Designing a minibinder against YusO

The surface that the binder covers on YusO, a putative helix-turn-helix transcriptional regulator from Janthinobacterium, is mostly helical. Leucines and methionines line one stretch, with arginine and glutamine nearby, and loops supply further polar groups. Every structure and effect described here is computed, with each design judged at its predicted interface and none measured.

The target sequence, possibly one domain of the protein: MALQNMRVVMRAAQRHSAQIEKQCGVSGAQLWVMQELLERPGLRMGELAGKMSIHQTTASNLVDALVKKSYVRKARDQPDQRVVTLTLTLEGQAVIAGAPQPARGLLPSALSQLDAASLARLNQGLSALLAVIAPDDRQAGMQPFPFTM

The starting binder, 72 residues in three helices: SKEEQEALYNIAKVMKDDLLEELEERGVSDKVTKKAEKLLMDELEENPGEPPILFDKLFEAFDKILDEADLQ

Predicted complex (target, then binder):
């Protein structure tokens, strides 16, 4: 039963991502970049990466893919720096205007709406479930998830 | 938040197992399933600090596996 509920959630996320690809021709992560730039034109790369909780190099790769599609433009709006700001093009604005919602990914958007107690209970349940279905236990330090901050 | 990132990563791990089960339900060979498991595990290991994009990577990998299976 718990796995059936998780399967419903996973299927919804998969369908949402597939719908974005089909309707917009971009990945879910690329659409997320576009949504951030729609709400805050002129973000710098580091600011974008921070909003998405990703590394700046990952953000740069996503942005470069969107620049190649002519959906995002890099601009230098500072007189004396190599500060690059990011904006949507008219083509990019048209694409996100017709995009399936939410543009920030179904699961990230849903999790951000949970209160802290509910999120903690969800994580506790997920950890217990993973211990049952992946009993090889990862205490050998093979889990690279960064909890260090 | 860190708790949100942890939840996303844990969900991604459960999703990997669900995607593999879906391949078996579709009747793909054991060889394809083994290849799929490696590919999906590689995505989880390659993007451990970036849970928000991990689902895109897993879905892209899964779609690629389905395309290769359909070409057989």
């Amino acid at each position: 039963m718990a796995l059936q509920n998780m399967r419903v959630v996973m299927r919804a996320a998969q369908r949402h991502s597939a719908q974005i690809e089909k309707q917009c021709g971009v990945s879910g992560a690329q659409l997320w970049v576009m949504q951030e730039l729609l709400e805050r034109p002129g973000l710098r790369m580091g600011e974008l990466a921070g909003k998405m909780s990703i590394h700046q190099t990952t953000a740069s790769n996503l942005v470069d893919a969107l620049v190649k599609k002519s959906y995002v433009r890099k601009a230098r709006d500072q007189p004396d720096q190599r500060v690059v700001t990011l904006t949507l093009t008219l083509e990019g604005q048209a694409v996100i205007a017709g995009a399936p919602q939410p543009a920030r990914g179904l699961l990230p958007s849903a999790l951000s709406q949970l209160d802290a107690a509910s999120l903690a209970r969800l994580n506790q349940g997920l950890s217990a479930l993973l211990a049952v279905i992946a009993p090889d236990d990862r205490q050998a330090g093979m889990q690279p998830f960064p909890f260090t901050m | 938040s860190k708790e949100e990132q942890e939840a996303l990563y844990n969900i991604a791990k459960v999703m990997k197992d669900d995607l593999l089960e879906e391949l078996e339900e579709r009747g793909v060979s054991d060889k394809v399933t083994k290849k799929a498991e490696k590919l999906l595990m590689d995505e989880l290991e390659e993007n451990p600090g970036e849970p928000p994009i991990l689902f895109d990577k897993l879905f892209e990998a899964f779609d690629k596996i389905l395309d290769e299976a359909d070409l057989q």

Each mutant is made from the template, the best design so far, and compared with it. All changes are in the binder, and target residues are marked as such.

Mutant 1. Pro48Arg and Glu50Gln fall in the loop before helix 3. Pro48 has no lasting contact, while Glu50 rests against target Ile54, His55 and Thr58, hydrogen bonding to the His55 backbone and to Thr58. Is this a stronger binder, a weaker one, or no different? Prediction: weaker, and the template stays. The mutant cannot be placed on the target with confidence, so its contacts are unknown. Losing either the proline's rigidity or the glutamate's charge could be responsible.

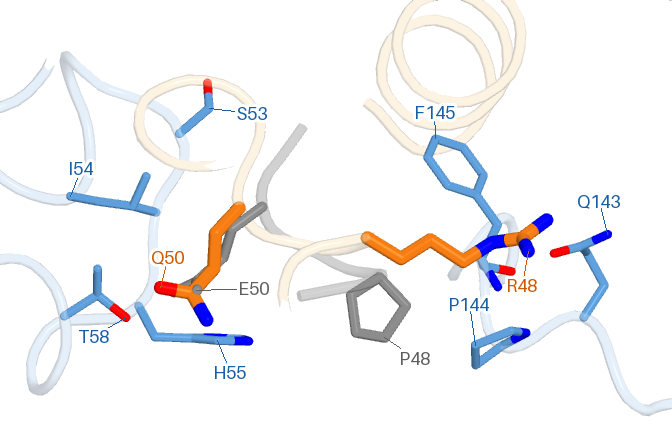
Glu50Gln and Pro48Arg, laid onto the template's pose near target Ile54, His55 and Thr58, with old side chains gray, new ones orange and target residues blue. Only one of the repeated predictions is pictured each time, with dashes for its possible hydrogen bonds; the text goes by what most predictions agree on, which may be fewer bonds.

Mutant 2. Glu4Ile changes a helix 1 residue lying against target Ser112 and Leu119, and Ile53Val shortens a helix 3 residue touching target Ala29 and Ile54. Does this mutant enhance binding? Prediction: yes, and it becomes the template. Ile4 meets target Leu111 and Ser112, Val53 moves to target Thr58, and binder Pro52 gains neighbors. A hydrocarbon side chain probably suits the leucine patch better than a carboxylate, though either change could supply the gain.

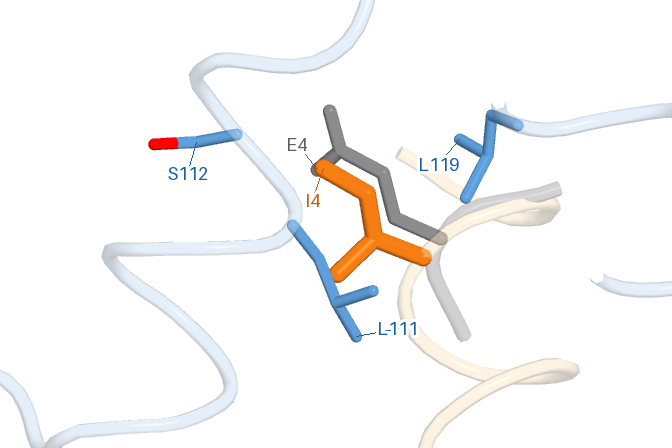
Glu4Ile beside target Leu111, Ser112 and Leu119.

Mutant 3. Asp18Phe, in helix 1, replaces a residue that touches target Met10 and forms a salt bridge with target Arg7. Phe59Tyr adds a hydroxyl to a helix 3 ring lying on target Ala13, Gln14 and Ser17. Would these changes make the binder better? Prediction: probably yes, by a wide margin, and both are kept. The binder shifts, Phe18 lies against target Arg7, Met10 and Arg11, and binder Glu22 pairs with that Arg11. Tyr59 keeps target Gln14 and Ser17. Arginine's long side chain offers a good surface for a ring, which may outweigh the lost salt bridge, and the hydroxyl may suit its polar neighbors.

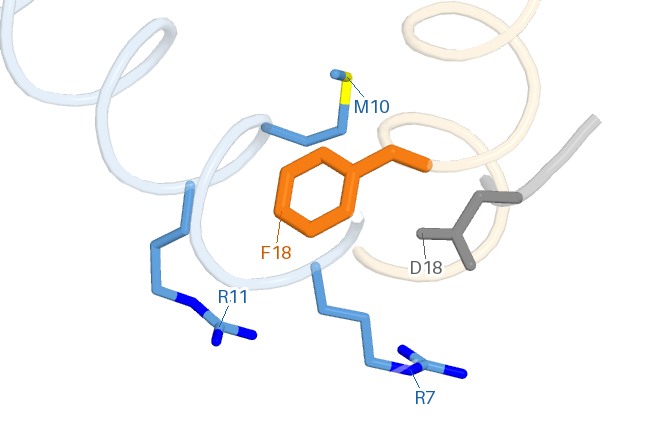
Asp18Phe with target Arg7, Met10 and Arg11.

Mutant 4. Glu3Gln and Val14Ile are both in helix 1. Glu3 touches target Leu119 and hydrogen bonds through its backbone to target Asn123, while Val14 sits on target Met6 and Met10. How is binding affected? Prediction: positively, giving a new template. Gln3 keeps those contacts and adds target Ala120, and Ile14 additionally reaches target Phe145 and Phe147. The extra carbon plausibly fills nonpolar space, and removing a charge beside a leucine may also help.

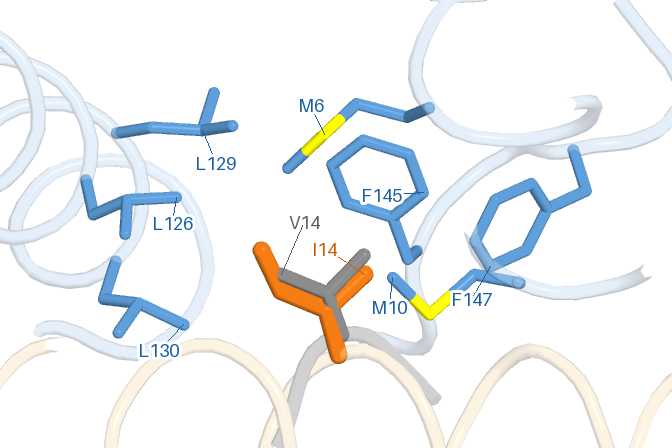
Val14Ile among target Met6, Met10, Leu130, Phe145 and Phe147.

Mutant 5. Glu22Gln neutralizes the helix 1 partner of target Arg11. Asn47Tyr changes a loop residue with no stable contact, and Val53Ile restores the original side chain at a position now touching target Thr58. How does this mutant stack up against the template? Prediction: ahead of it, and all three changes carry forward. Gln22 hydrogen bonds to target Gln14, Ile53 stays on target Thr58, and Tyr47 finds no regular partner. The amide pairing or the fuller side chain at 53 may help, but their effects cannot be separated.

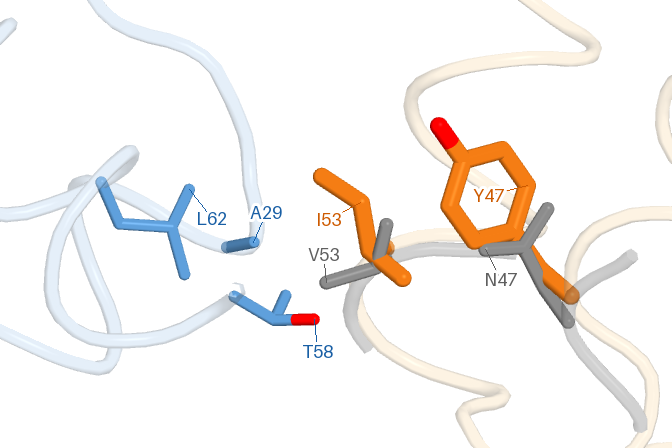
Val53Ile and Asn47Tyr, with target Ala29, Thr58 and Leu62.

Mutant 6. Lys31Glu reverses a helix 2 charge that has no lasting target contact. Glu50Gln neutralizes the loop residue bonded to target His55 and Thr58. Which bin does this belong in: stronger, weaker or unchanged? Prediction: a weaker binder, so neither change is kept. Glu31 stays clear of the target. Gln50 still hydrogen bonds to both partners but no longer packs against target Thr58. An amide may be a poorer fit here than a carboxylate.

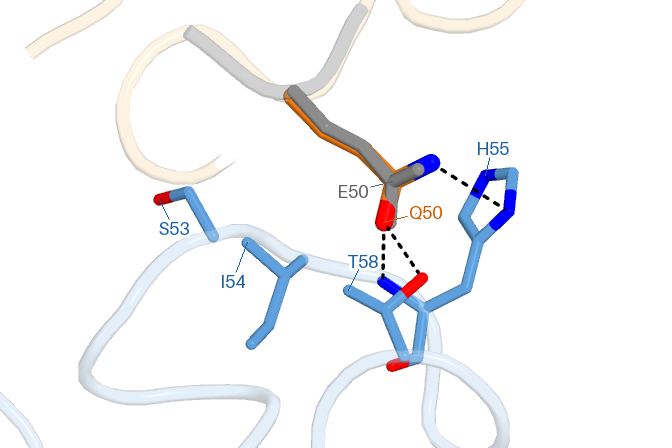
Glu50Gln near target Ser53, Ile54, His55 and Thr58.

Mutant 7. Glu50Gln, at the same target His55 and Thr58 site, now comes with Asp63Lys, at a helix 3 position without a steady partner. Does this pair enhance binding? Prediction: no, it reduces binding greatly, and the template stands. Gln50 retains the glutamate's contacts, and Lys63 forms a salt bridge with target Glu21. However, binder Ile53 leaves target Thr58, and binder Asp56 loses its hydrogen bond to target Ser27. The new bridge may come at the cost of helix 3's seating.

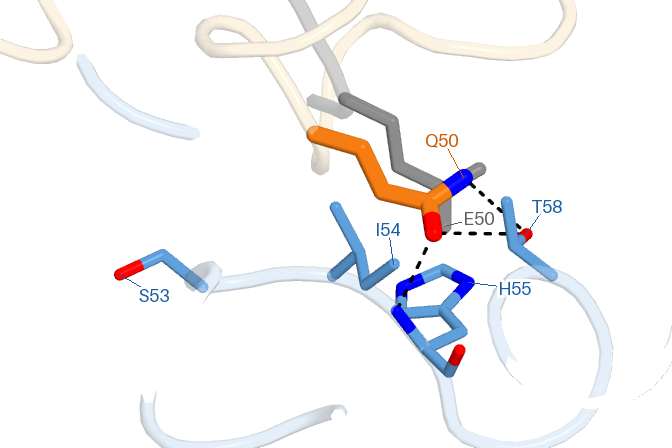
Glu50Gln with target Ile54, His55 and Thr58.

Mutant 8. Glu50Gln is paired with Glu60Gln in helix 3. Glu50 holds target His55 and Thr58, whereas Glu60 has no persistent contact. Would removing both charges make the binder better? Prediction: probably not; it looks worse and is set aside. Gln60 only grazes target Ser27, and Gln50 again keeps hydrogen bonds while losing its packing on target Thr58. Suspicion gathers on the recurring change, although it is never tested alone.

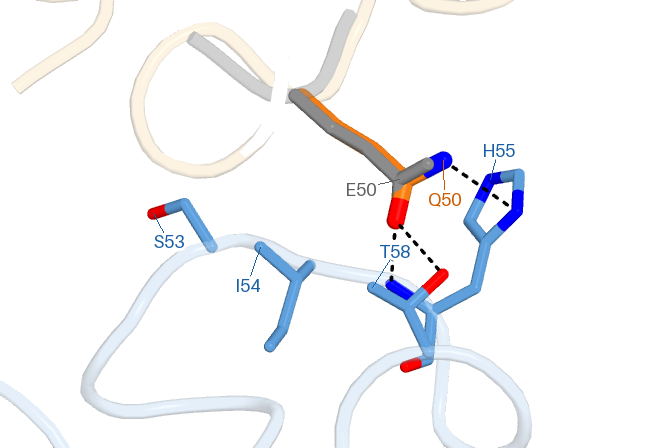
Glu50Gln against target His55 and Thr58, with Ser53 and Ile54 nearby.

Mutant 9. Gly49Asp adds a side chain where the loop brushes target Ser53, and Phe55Ser removes a helix 3 ring that rests on target Leu107. How is binding affected? Prediction: very negatively, so the template remains. Asp49 hydrogen bonds to target His55, but Ser55 scarcely reaches target Leu107. The binder shifts, and its Gln22, Pro52 and Ile53 all lose contacts. Lost hydrophobic bulk is a likely cause, and the loop may also need glycine's flexibility.

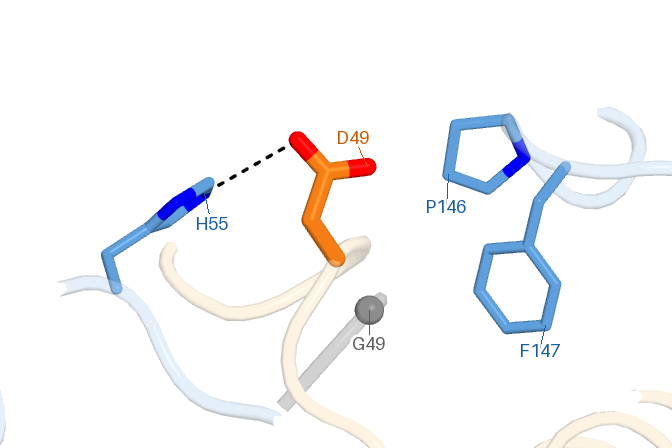
Gly49Asp with target His55, Pro146 and Phe147.

Mutant 10. Asp30Glu lengthens a helix 2 side chain with no regular target contact, and Glu50Gln again alters the partner of target His55 and Thr58. Where does this mutant stand against the template? Prediction: behind it, and it is dropped. Glu30 remains off the interface, while Gln50 rearranges as in mutants 6 and 8. With so mild a companion change, this is the best indication that position 50 prefers glutamate.

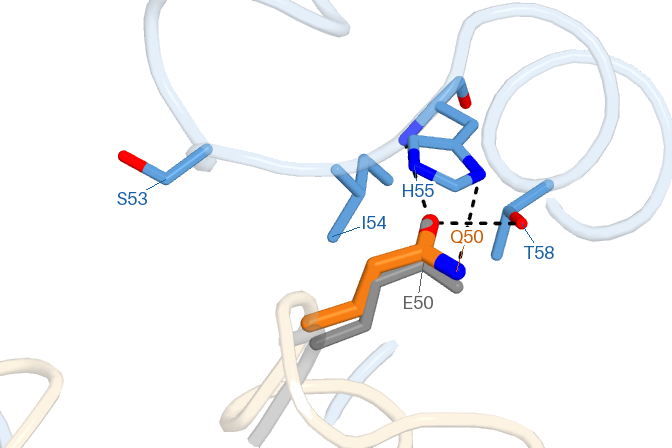
Glu50Gln beside target Ser53, Ile54, His55 and Thr58.

Mutant 11. Met41Tyr puts a ring at a helix 2 position lacking a stable contact, and Ile53Val trims the residue on target Thr58. Is the binder stronger, weaker or the same? Prediction: weaker, and the template is retained. Tyr41 lies against target Arg138 and bonds to its backbone, Val53 keeps target Thr58, and binder Phe18 loses target Arg7. Valine appears in both an improved and a poorer mutant, so any preference at 53 remains uncertain.

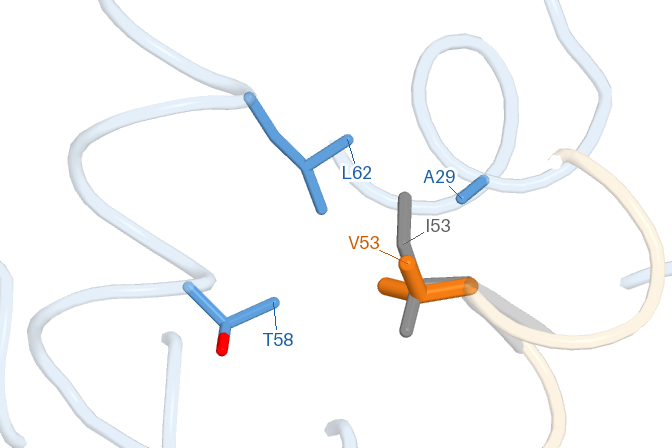
Ile53Val near target Ala29, Thr58 and Leu62.

Mutant 12. Leu8Ala and Tyr9Pro are neighbors in helix 1. Leu8 nestles against target Leu107, Pro108 and Leu111, while Tyr9 has no lasting partner. Does this mutant enhance binding? Prediction: no, it weakens binding sharply and is discarded. Ala8 loses the leucine's contacts, Pro9 only skims target Phe145, and the binder shifts. Alanine probably leaves a gap, and proline, which cannot donate a backbone hydrogen bond, may distort the helix.

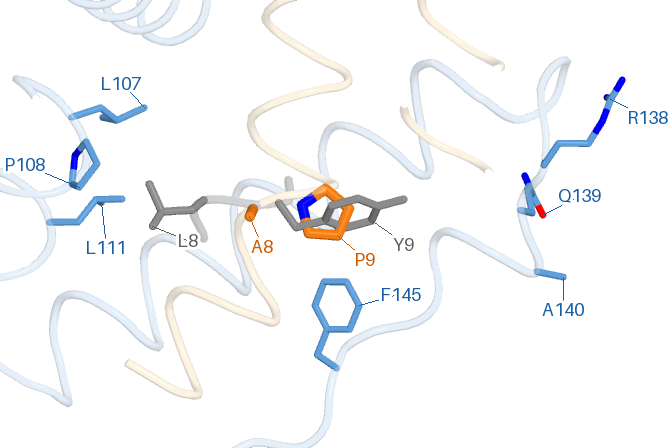
Leu8Ala and Tyr9Pro with target Leu107, Pro108, Leu111 and Phe145.

Mutant 13. In helix 1, Ile4Ala shrinks the residue covering target Leu111, Ser112 and Leu119, and Gln22Tyr replaces the amide bonded to target Gln14. Would this make the binder better? Prediction: probably not; it looks much worse, and the template stays. Ala4 hardly reaches the leucines, Tyr22 has no steady partner, and binder Ile11 and Phe18 lose packing. New polar contacts elsewhere apparently cannot make up for loosening both ends of the helix.

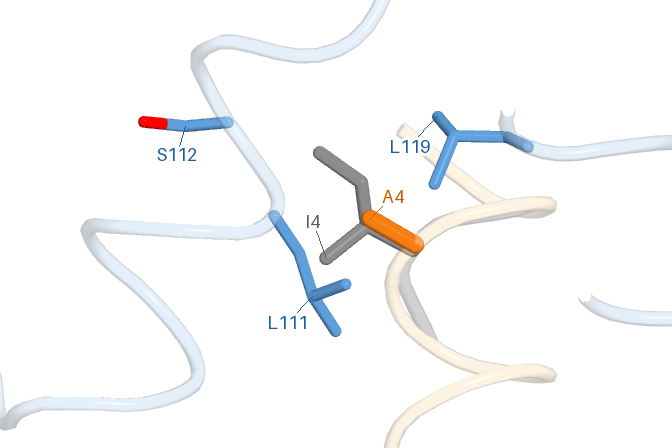
Ile4Ala over target Leu111, Ser112 and Leu119.

Mutant 14. Lys16Phe changes a helix 1 residue with no persistent contact. Glu50Asp keeps the charge at target His55 and Thr58 but shortens its reach. What happens to binding? Prediction: it suffers badly, and neither change is kept. Phe16 touches target Met142, and Asp50 preserves the glutamate's partners, yet binder Asp56 loses its bonds to target Ser27 and the Gly28 backbone. The shorter side chain may tug helix 3 out of place, although the new ring could also contribute.

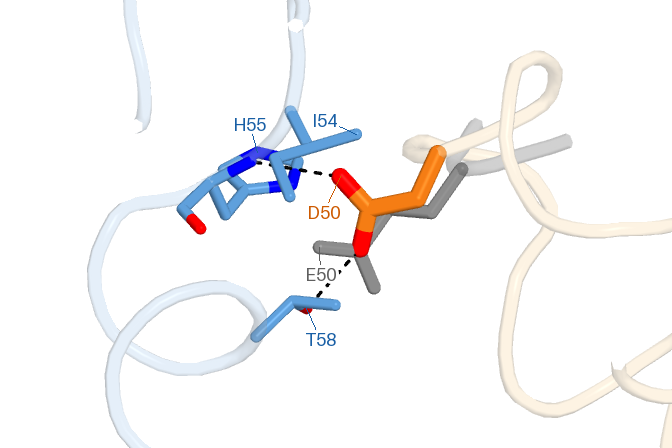
Glu50Asp with target Ile54, His55 and Thr58.

Mutant 15. Met41Ser and Glu45Pro change two helix 2 residues, neither in steady contact with the target. How does this mutant compare with the template? Prediction: far behind it, so it is dropped. Neither new residue engages the target, though binder Phe18 and Asp56 lose some packing. The contacts explain little here. Serine and proline both favor helices less than the residues they replace, so the binder's own fold may suffer.

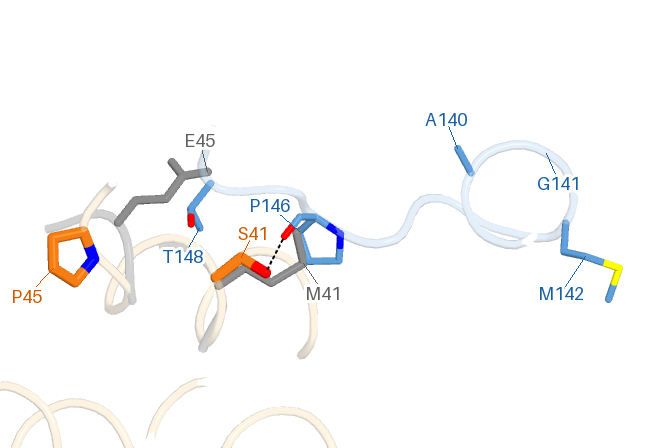
Met41Ser and Glu45Pro, with target Ala140, Gly141, Met142, Pro146 and Thr148.

Mutant 16. Leu8Phe enlarges the helix 1 residue on target Leu107, Pro108 and Leu111. Asp56Glu lengthens the helix 3 residue that hydrogen bonds to target Ser27 and the backbone of Gly28 and Ala29. Stronger binder, weaker binder or no change? Prediction: much weaker, and the template holds. No reliable bound arrangement emerges. Both sites may be too closely fitted for a larger side chain, but one mismatch could be enough.

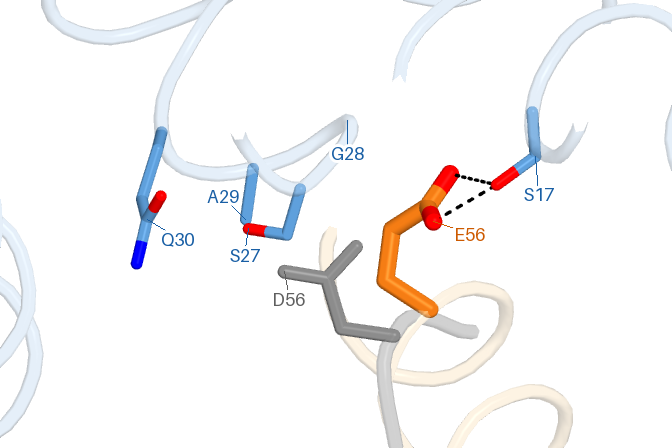
Asp56Glu near target Ser27, Gly28, Ala29 and Gln30.

Mutant 17. Asn10Ser shortens a helix 1 residue lying on target Leu126 and Leu130, and Phe55Ile swaps the ring on target Leu107 for a branched chain. Does this mutant enhance binding? Prediction: no, it reduces binding substantially and is set aside. Ser10 reaches only the first leucine. Ile55 keeps target Leu107, but binder Pro52, Ile53 and Asp56 lose or exchange contacts. Together with mutant 9, this suggests that the ring helps seat helix 3.

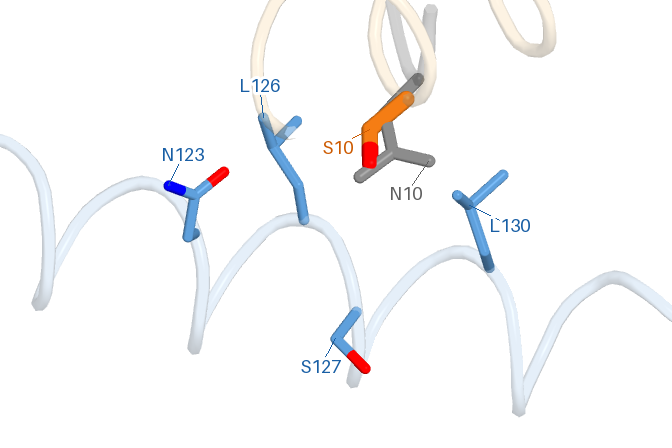
Asn10Ser with target Asn123, Leu126, Ser127 and Leu130.

Mutant 18. Ala7Asp and Lys16Leu are in helix 1. Ala7 touches target Leu111 and bonds through its backbone to target Asn123, while Lys16 has no regular partner. Would these changes make the binder better? Prediction: probably not; it looks far worse, and the template stays. The model finds no trustworthy placement. Pressing a carboxylate against leucine is the likelier problem, though both mutants that replace Lys16 fare badly.

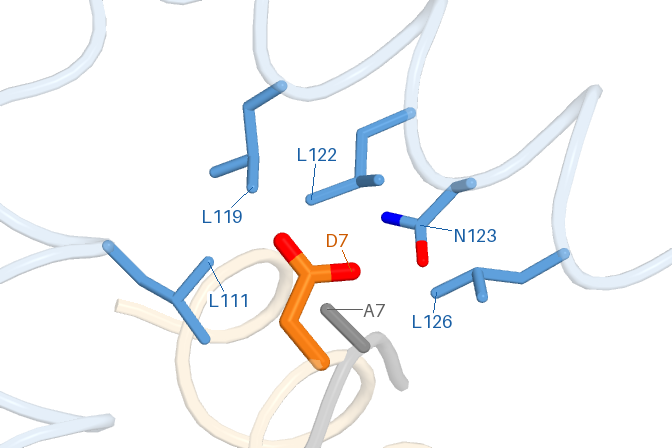
Ala7Asp, laid onto the template's pose among target Leu111, Leu119, Leu122, Asn123 and Leu126.

The best design overall is mutant 5, carrying Glu3Gln, Glu4Ile, Val14Ile, Asp18Phe, Glu22Gln, Asn47Tyr and Phe59Tyr. It is predicted to bind far better than the starting design, with a confidently modelled interface.

Its sequence: SKQIQEALYNIAKIMKDFLLEQLEERGVSDKVTKKAEKLLMDELEEYPGEPPILFDKLYEAFDKILDEADLQ

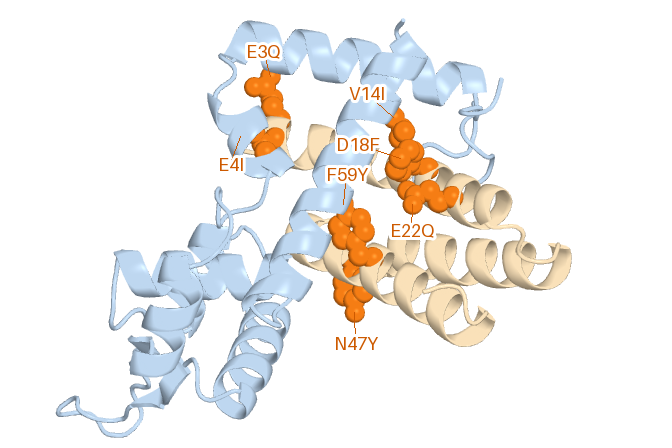
The whole final complex, with the target pale blue, the binder pale orange and side chains that differ from the start as orange spheres.

What does this target want from a binder? Since the changes always come in groups, single preferences are inferences. Along helix 1, the predictions favor well-fitted nonpolar side chains: Ile4, a small Ala7 and Leu8 on the patch around target Leu111, then Ile11 and Ile14 on target Met10. Asn10 covers target Leu126 and Leu130, the Phe18 ring lies against target Arg7 and Arg11, and the Gln22 amide meets target Gln14.

In the loop and helix 3, the predictions favor carboxylates of the right length, with Glu50 at target His55 and Thr58, and Asp56 at target Ser27 through Ala29. They also favor rings, with Phe55 on target Leu107 and Tyr59 beside target Gln14 and Ser17. They argue against shrinking these anchors, crowding close fits, placing charge on the leucine patch and putting proline into helices. An added salt bridge or hydrogen bond is not expected to pay if existing contacts are lost along the way.